The target was the inhibitor of sigma-G, Gin, from Clostridia.

Target sequence: MSTKPKIKYDAICPACGSLHACKDWAYIGGKGRIRAIYCHDCDSVTTLDELKERYKKSKIRSYIEIAAYQMLEDMLTVEEFRRIIRTNKKAI

Starting minibinder sequence: SLKALLSNPKNSVRDVRAIIRAHFRFLIRLLRGLGPDPENRADMRSLDMFEGAHNDVVDFKERNPGASKADIERKKREARRRLLQ

Predicted complex (target, then binder):
Amino acid sequence: MSTKPKIKYDAICPACGSLHACKDWAYIGGKGRIRAIYCHDCDSVTTLDELKERYKKSKIRSYIEIAAYQMLEDMLTVEEFRRIIRTNKKAI
Amino acid sequence: SLKALLSNPKNSVRDVRAIIRAHFRFLIRLLRGLGPDPENRADMRSLDMFEGAHNDVVDFKERNPGASKADIERKKREARRRLLQ
């Protein structure tokens, strides 16, 4: 007998954009646990280090994840979203 | 798309909002881990502004549970205007 826990989704999948993703633990190198995102829709596992590397190489991919938020509120176009980011970079 | 996600009967507006908020907080932590580089700080500022605009609309809905769709859309346009100024 067992009690099945309910899945609490708390992330957006970096690979497919699904809202059915969780922050979880992955074992890499045999030394310990690291944080990862597991997607229940596409079964991808994205580690924190992999996400950092993607972000360093492509700022657009990180902002696509944020654009899912914009779609929920229907407030901004993609071009307006990118303009805000450029404006903040110019203010450095 | 957002319409497809909200059309799914297993996705509530409250659950979708909580997931997105947790994702924004996760991204802010990620950017802190990349270091104090000015470009990373600019990205953190952008994420804070997006979260703030979202929270302005959420706070309005909570304070005004009887608000019409037109009132909510007006509030969204106000938040959008502040983002683009």
């Amino acid at each position: 007998m067992s009690t099945k826990p309910k899945i609490k989704y708390d992330a957006i999948c970096p690979a497919c954009g699904s809202l059915h993703a969780c922050k979880d633990w992955a074992y890499i190198g045999g030394k310990g646990r690291i944080r990862a995102i597991y997607c229940h829709d596409c079964d991808s596992v994205t580690t924190l280090d992999e996400l950092k590397e993607r972000y360093k190489k492509s700022k657009i991919r990180s902002y696509i994840e944020i654009a899912a938020y914009q779609m929920l509120e229907d407030m901004l176009t993609v071009e307006e979203f990118r303009r805000i980011i450029r404006t903040n970079k110019k203010a450095i | 798309s957002l319409k497809a996600l909200l059309s799914n009967p297993k996705n509530s507006v409250r659950d979708v909002r909580a997931i997105i908020r947790a994702h924004f907080r996760f991204l802010i932590r990620l950017l802190r881990g990349l270091g104090p580089d000015p470009e990373n700080r600019a990205d953190m500022r952008s994420l804070d502004m997006f979260e703030g605009a979202h929270n302005d609309v959420v706070d309005f809905k909570e304070r005004n549970p009887g608000a019409s769709k037109a009132d909510i859309e007006r509030k969204k346009r106000e938040a959008r205007r502040r983002l683009l100024q």

All structures and binding effects described here were computed; none was measured.

## Mutant 1: L30N and R80Q

Our calculations indicated that the binder edits L30N and R80Q strongly disfavored complex formation. In the starting design, Leu30 in helix 2 lay against target Leu48, Leu51 and Lys52, while Arg80 in helix 4 touched target Leu76 and formed a salt bridge with Glu80. The mutant could not be placed reliably, and either lost hydrophobic surface or lost charge could have been responsible. The starting design remained the parent, meaning the best design so far.

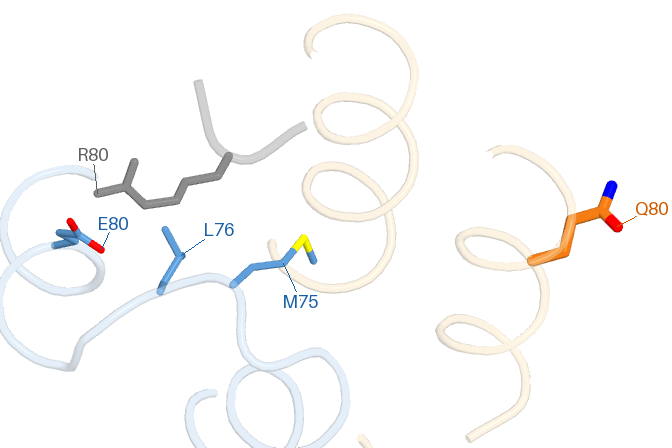
R80Q overlaid on the parent pose near target Met75, Leu76 and Glu80, with the old side chain gray, the new one orange and target residues blue. Here and below, any dashes link polar atoms that lie close in one sampled model; the description keeps to bonds found in a majority of the models.

## Mutant 2: L31D and A79L

The L31D/A79L variant was predicted to bind the target far worse and was discarded. Binder Leu31 had rested on target Tyr55, and binder Ala79 on target Met75. No dependable arrangement emerged. A carboxylate may have been costly to bury at position 31, although crowding at position 79 could not be excluded.

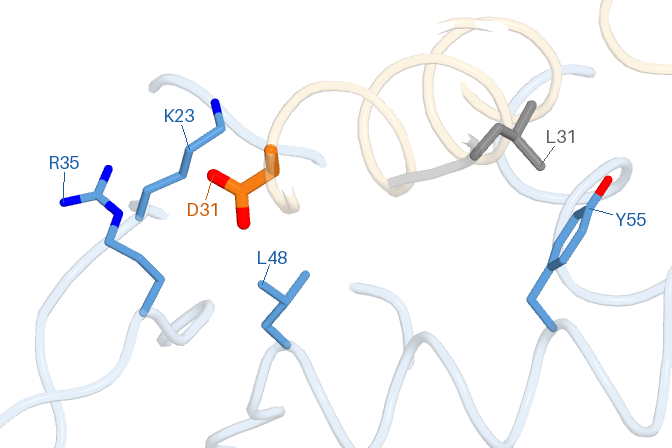
L31D overlaid on the parent pose near target Leu48 and Tyr55.

## Mutant 3: L5E and F50I

With L5E and F50I, predicted binding weakened sharply, and the parent was retained. Binder Leu5 had contacted target Leu19, while Phe50 in helix 3 covered target Phe81, Ile84 and Ile85. Both edits plausibly eroded nonpolar packing, one through charge and the other through reduced size, but the new pose was too uncertain to tell.

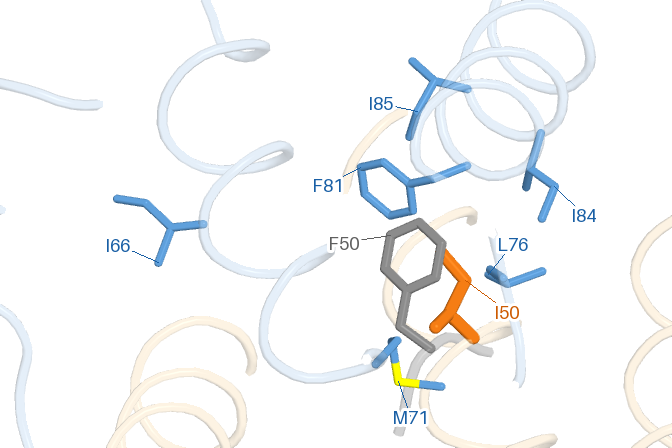
F50I beside target Phe81, Ile84 and Ile85.

## Mutant 4: I20E and L34K

With the parent as the baseline, I20E and L34K lowered predicted affinity and were dropped. In binder helix 2, Ile20 had only grazed target Ile12, whereas Leu34 lay against target Lys52 and Tyr55. Both edits put charge on a nonpolar surface, a possible cause, though the mutant's contacts were unresolved.

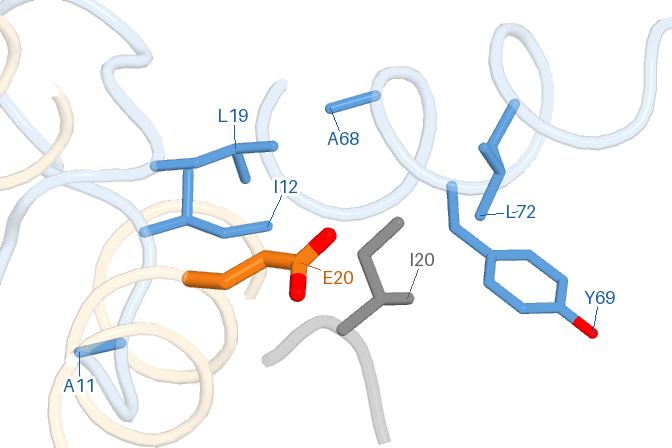
I20E overlaid on the parent pose near target Ile12, Leu19 and Ala68.

## Mutant 5: F24Y and D43I

Carrying F24Y and D43I, the binder was expected to attach about as firmly as before. Tyr24 reached target Ala68 and Met71, where Phe24 had lacked a stable partner. Ile43 leaned on target Arg61 but gave up the hydrogen bond from Asp43 to target Tyr55, and binder Ala53 met target Met75. Gains and losses may have cancelled, and neither edit was kept.

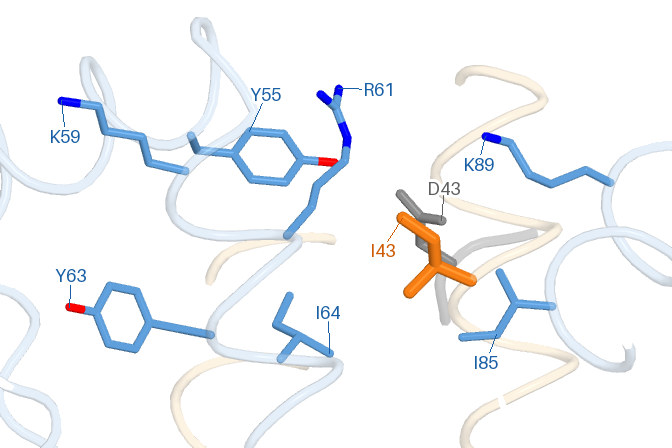
D43I among target Tyr55, Arg61 and Ile64.

## Mutant 6: S46V

S46V was evaluated for its effect on binding, and the prediction was strongly unfavorable. Ser46 in binder helix 3 had formed a hydrogen bond with target Asn88. Valine has no hydroxyl and its branched side chain suits helices poorly, either of which might explain why no credible complex emerged. Serine was retained.

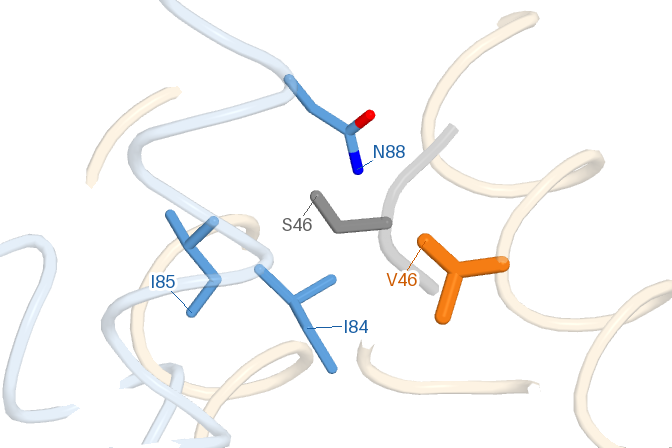
S46V overlaid on the parent pose near target Ile84, Ile85 and Asn88.

## Mutant 7: H23R and D43Y

Our calculations indicated that H23R with D43Y favored complex formation, and this mutant became the parent. Binder His23 had hydrogen-bonded to the backbone of target Ile12. The longer Arg23 bonded instead to the backbones of target Tyr9 and Leu19, and lay along Ile12, Leu19 and Met71. Whereas binder Asp43 had engaged target Tyr55, Tyr43 settled among target Arg61, Glu65, Ile85 and Lys89, hydrogen-bonding to Glu65 and Lys89.

Tyrosine seemed suited to this site because its ring can rest on the aliphatic stems of charged residues while its hydroxyl meets their tips. However, the whole pose shifted, bringing binder Lys3 to target Asp74 and binder Phe26 to target Tyr63, and neither edit could be credited alone.

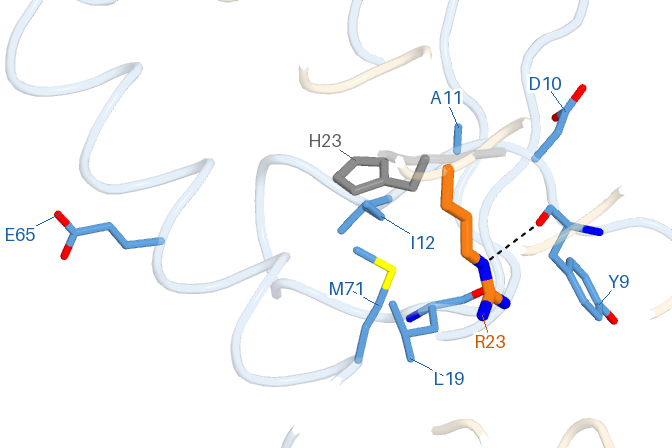
H23R among target Tyr9, Ile12, Leu19 and Met71.

## Mutant 8: N11E and N40T

The N11E/N40T variant was predicted to bind far worse than the new parent and was set aside. Asn11, in a binder loop, had no persistent target contact, whereas Asn40 in helix 3 hydrogen-bonded to target Arg61. Loss of that bond was one possible cause, but the mutant gave no trustworthy pose.

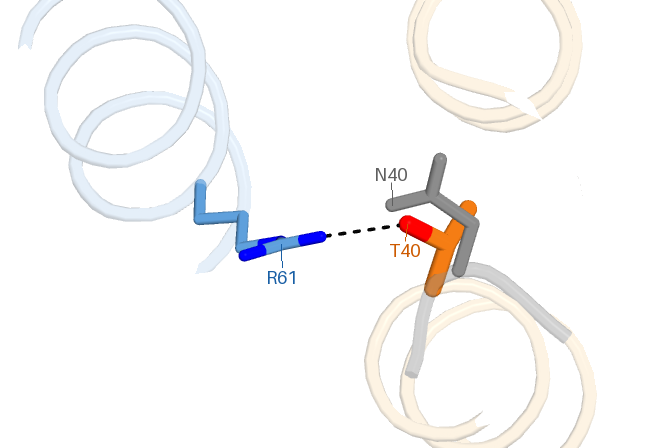
N40T beside target Arg61.

## Mutant 9: L30G and N40D

With L30G and N40D, modelled binding weakened greatly, and both were rejected. Binder Leu30 had contacted target Leu51 and Tyr63, and glycine both removes that side chain and tends to loosen helices. Asp40 could in principle have paired with target Arg61, as Asn40 had, but no well-defined complex formed to show it.

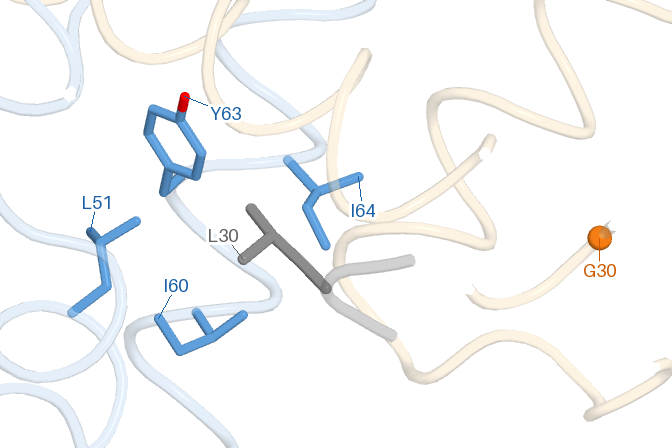
L30G overlaid on the parent pose near target Leu51 and Tyr63.

## Mutant 10: N40T

Relative to the parent, N40T alone greatly lowered predicted affinity. The binder again lacked a reliable placement, so this edit was damaging even without N11E. Threonine's hydroxyl may not have reached target Arg61 as the asparagine amide did. Asn40 was kept.

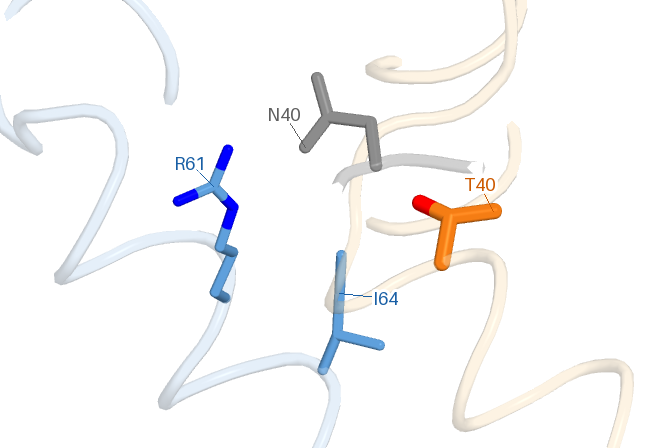
N40T overlaid on the parent pose near target Arg61 and Ile64.

## Mutant 11: F24I and N40Q

Carrying F24I and N40Q, the binder was expected to attach much less firmly, and the parent stood. Binder Phe24 had rested on target Met71; the mutant's contacts could not be assigned. Glutamine preserves the amide that met target Arg61 but extends it, so position 40 may have required a precise reach. Loss of the aromatic ring could equally have contributed.

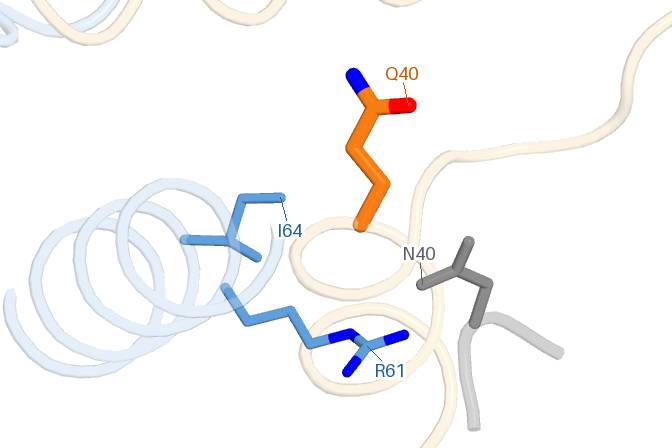
N40Q overlaid on the parent pose near target Arg61 and Ile64.

## Mutant 12: N11E

N11E was evaluated alone, and its computed effect on binding was strongly unfavorable. No convincing pose was found, and the edit was dropped. Each half of mutant 8 was therefore harmful by itself. Since binder Asn11 had no steady partner on the target, the contacts did not explain this result.

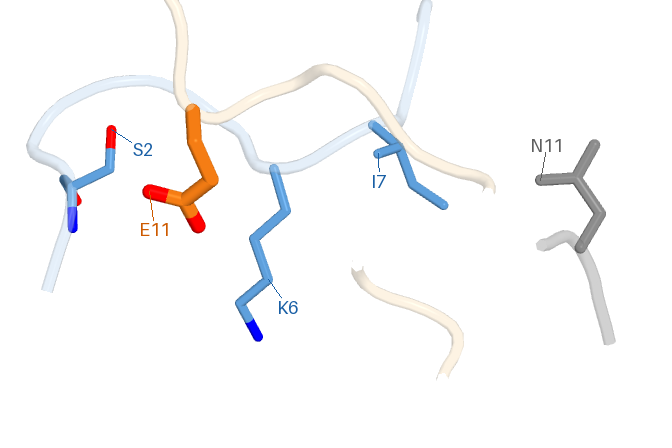
N11E overlaid on the parent pose near target Ser2, Lys6 and Ile7.

## Mutant 13: R80N

Our calculations indicated that R80N disfavored complex formation. Binder Asn80 still touched target Leu76 and gained a hydrogen bond to the backbone of Met75, but the salt bridge to target Glu80 disappeared. Binder Phe26 also left target Tyr63. A neutral hydrogen bond apparently could not replace the charge pair, and Arg80 was retained.

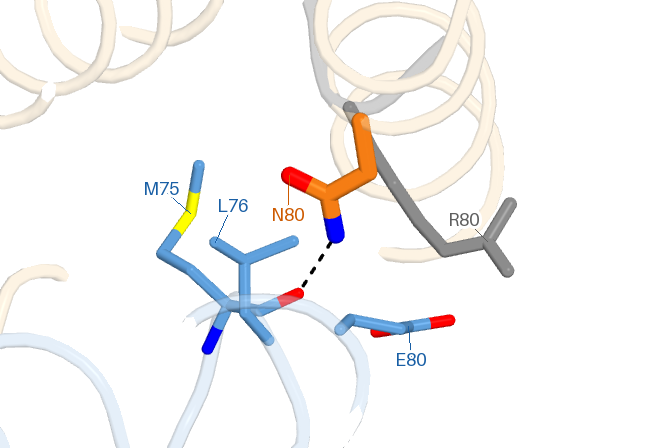
R80N beside target Met75, Leu76 and Glu80.

## Mutant 14: I28R

The I28R variant was predicted to bind the target better and became the parent. Neither side chain at this helix 2 position made lasting contact with the target, so the benefit was presumably indirect. Binder Leu34 gained a backbone hydrogen bond to target Lys57 and contact with Arg61, and binder Arg45 bonded to target Asn88. Meanwhile, binder Arg23 lost its bonds to target Tyr9 and Leu19.

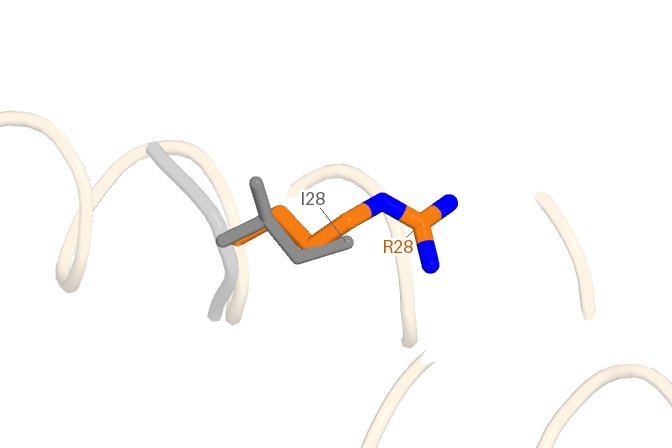
I28R, with no target residue near enough to be drawn.

## Mutant 15: K3R and I20L

With K3R and I20L, predicted binding weakened, and neither was carried forward. Arg3 in binder helix 1 preserved the packing and backbone hydrogen bond of Lys3 with target Asp74. Leu20 lost the marginal contact of Ile20 with target Met71, while binder Arg23 regained target Leu19. These modest changes offered no clear explanation.

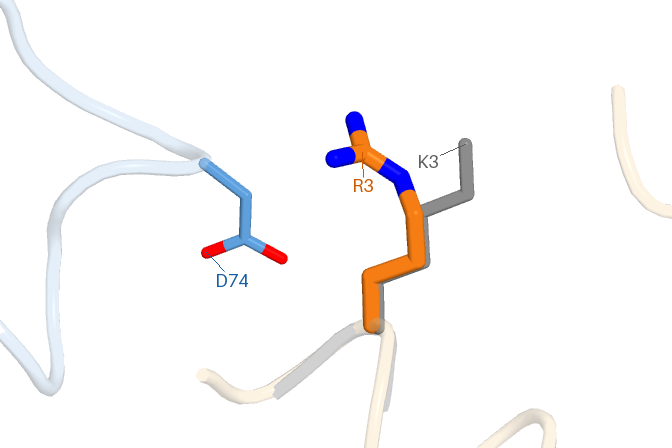
K3R beside target Asp74, with the parent overlaid on the new pose.

## Mutant 16: F50L and L83F

Against the parent baseline, F50L and L83F sharply lowered computed affinity and were discarded. Binder Leu50 kept target Leu72 and Phe81 but no longer reached Ile84. Binder Phe83 merely brushed that isoleucine and lost the contact of Leu83 with target Leu76. Helix 2 also lost contacts with target Lys57, Arg61 and Ala68. Because the swap preserved overall composition, the result suggested that shape mattered here beyond hydrophobicity.

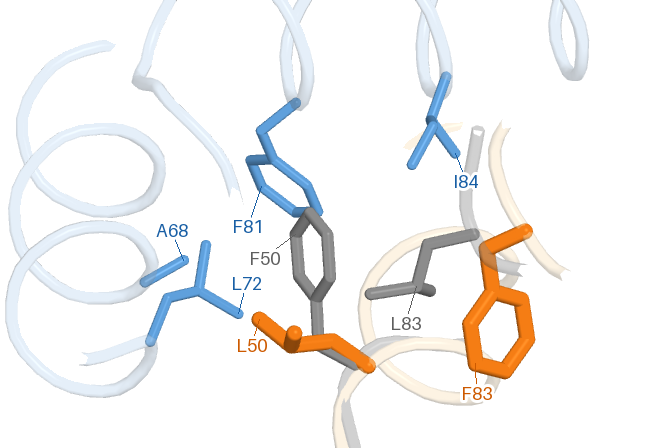
F50L and L83F near target Leu72, Phe81 and Ile84, with the parent overlaid on the new pose.

## Mutant 17: Y43N

Carrying Y43N, the binder was expected to attach far less firmly. Asn43 touched only target Ile64, forfeiting the tyrosine's network with target Arg61, Glu65, Ile85 and Lys89. The pose moved, and the hydrogen bonds from binder Lys3 and Asn40 were lost. This single edit supported the inference that Tyr43, which was kept, anchored the interface in a way a short amide could not.

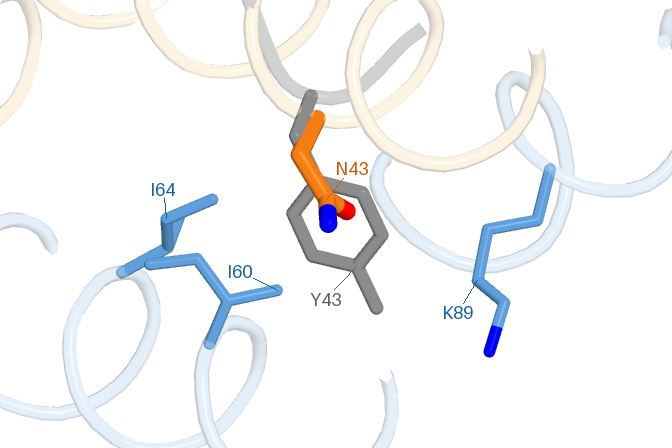
Y43N near target Ile60, Ile64 and Lys89, with the parent overlaid on the new pose.

## Mutant 18: R45N and H54L

R45N and H54L were evaluated together, and the prediction for binding was favorable, making this mutant the parent. In binder helix 3, Asn45 gave up the hydrogen bond of Arg45 to target Asn88 and only skimmed Asn88 and Ile92. Leu54 lost the histidine's bond to the backbone of target Met71 but stayed against Met71 and Leu72. Binder Ser1 and Leu2 gained main-chain hydrogen bonds with target Gln70 and Met71, respectively. Leucine may have matched this nonpolar patch better, although the two edits were never separated.

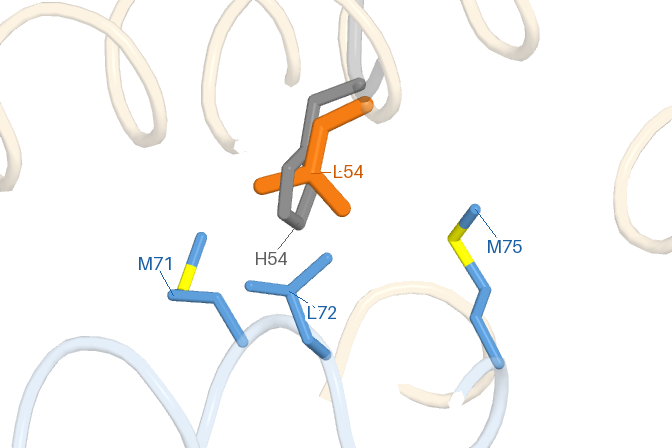
H54L beside target Met71, Leu72 and Met75.

## Mutant 19: L31W

Our calculations indicated that L31W disfavored complex formation, and it was not adopted. Binder Trp31 kept the leucine's contact with target Ile64 and added Arg61. However, binder Ser1, Leu5 and Phe24 lost contacts with target Gln70, Met71 and Ala68, respectively. The bulky indole may have gained local packing by levering more distant parts of the interface apart.

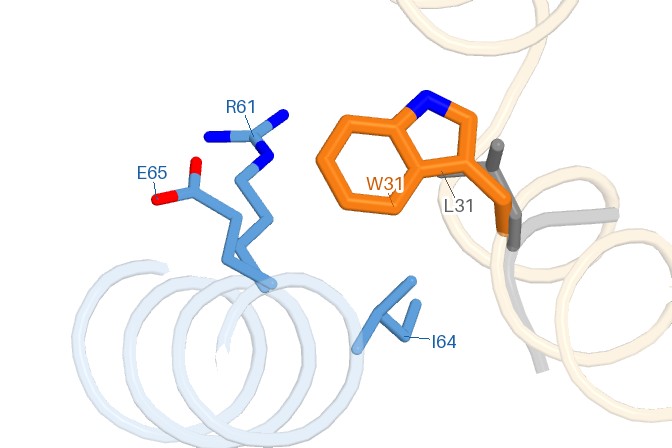
L31W beside target Arg61, Ile64 and Glu65.

## The resulting design

The best design was mutant 18, which carried H23R, I28R, D43Y, R45N and H54L. It was predicted to bind far better than the starting design, with a confidently modelled interface.

Final sequence: SLKALLSNPKNSVRDVRAIIRARFRFLRRLLRGLGPDPENRAYMNSLDMFEGALNDVVDFKERNPGASKADIERKKREARRRLLQ

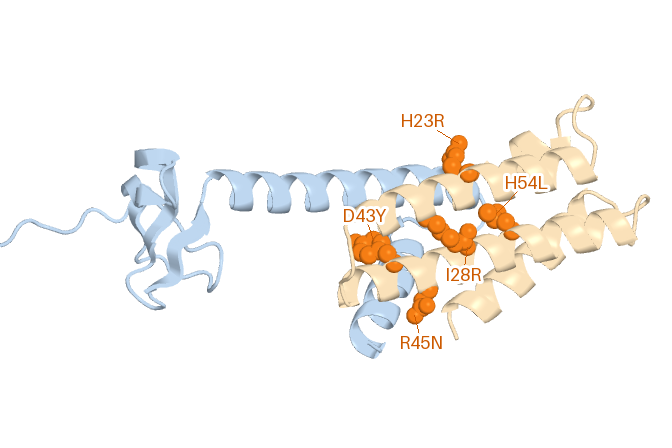
The final complex, with the target pale blue, the binder pale orange and side chains that differ from the start as orange spheres.

The predictions favored a binder with a closely fitted nonpolar center. In helix 3, this meant phenylalanine at position 50 against target Leu72, Phe81, Ile84 and Ile85, probably leucine at 54 against target Met71 and Leu72, and tyrosine at 43 to combine broad packing with a hydrogen bond to target Glu65. In helix 2, Phe24, Phe26 and the leucines at 27, 30, 31 and 34 covered the target from Lys57 to Met71.

Around this center, the predictions favored specific polar partners: binder Asn40 for target Arg61, Ser46 for target Asn88 and a positively charged Arg80 for target Glu80. They also preferred arginine to isoleucine at binder position 28 and asparagine to glutamate at 11, for reasons that direct contacts did not reveal. They disfavored shortening Tyr43 or Arg80, placing branched residues at 40 or 46, and enlarging Leu31 to tryptophan. On the weaker evidence of paired edits, they also argued against removing the ring at position 50 or introducing charge, polar groups or glycine into the nonpolar face of helix 2.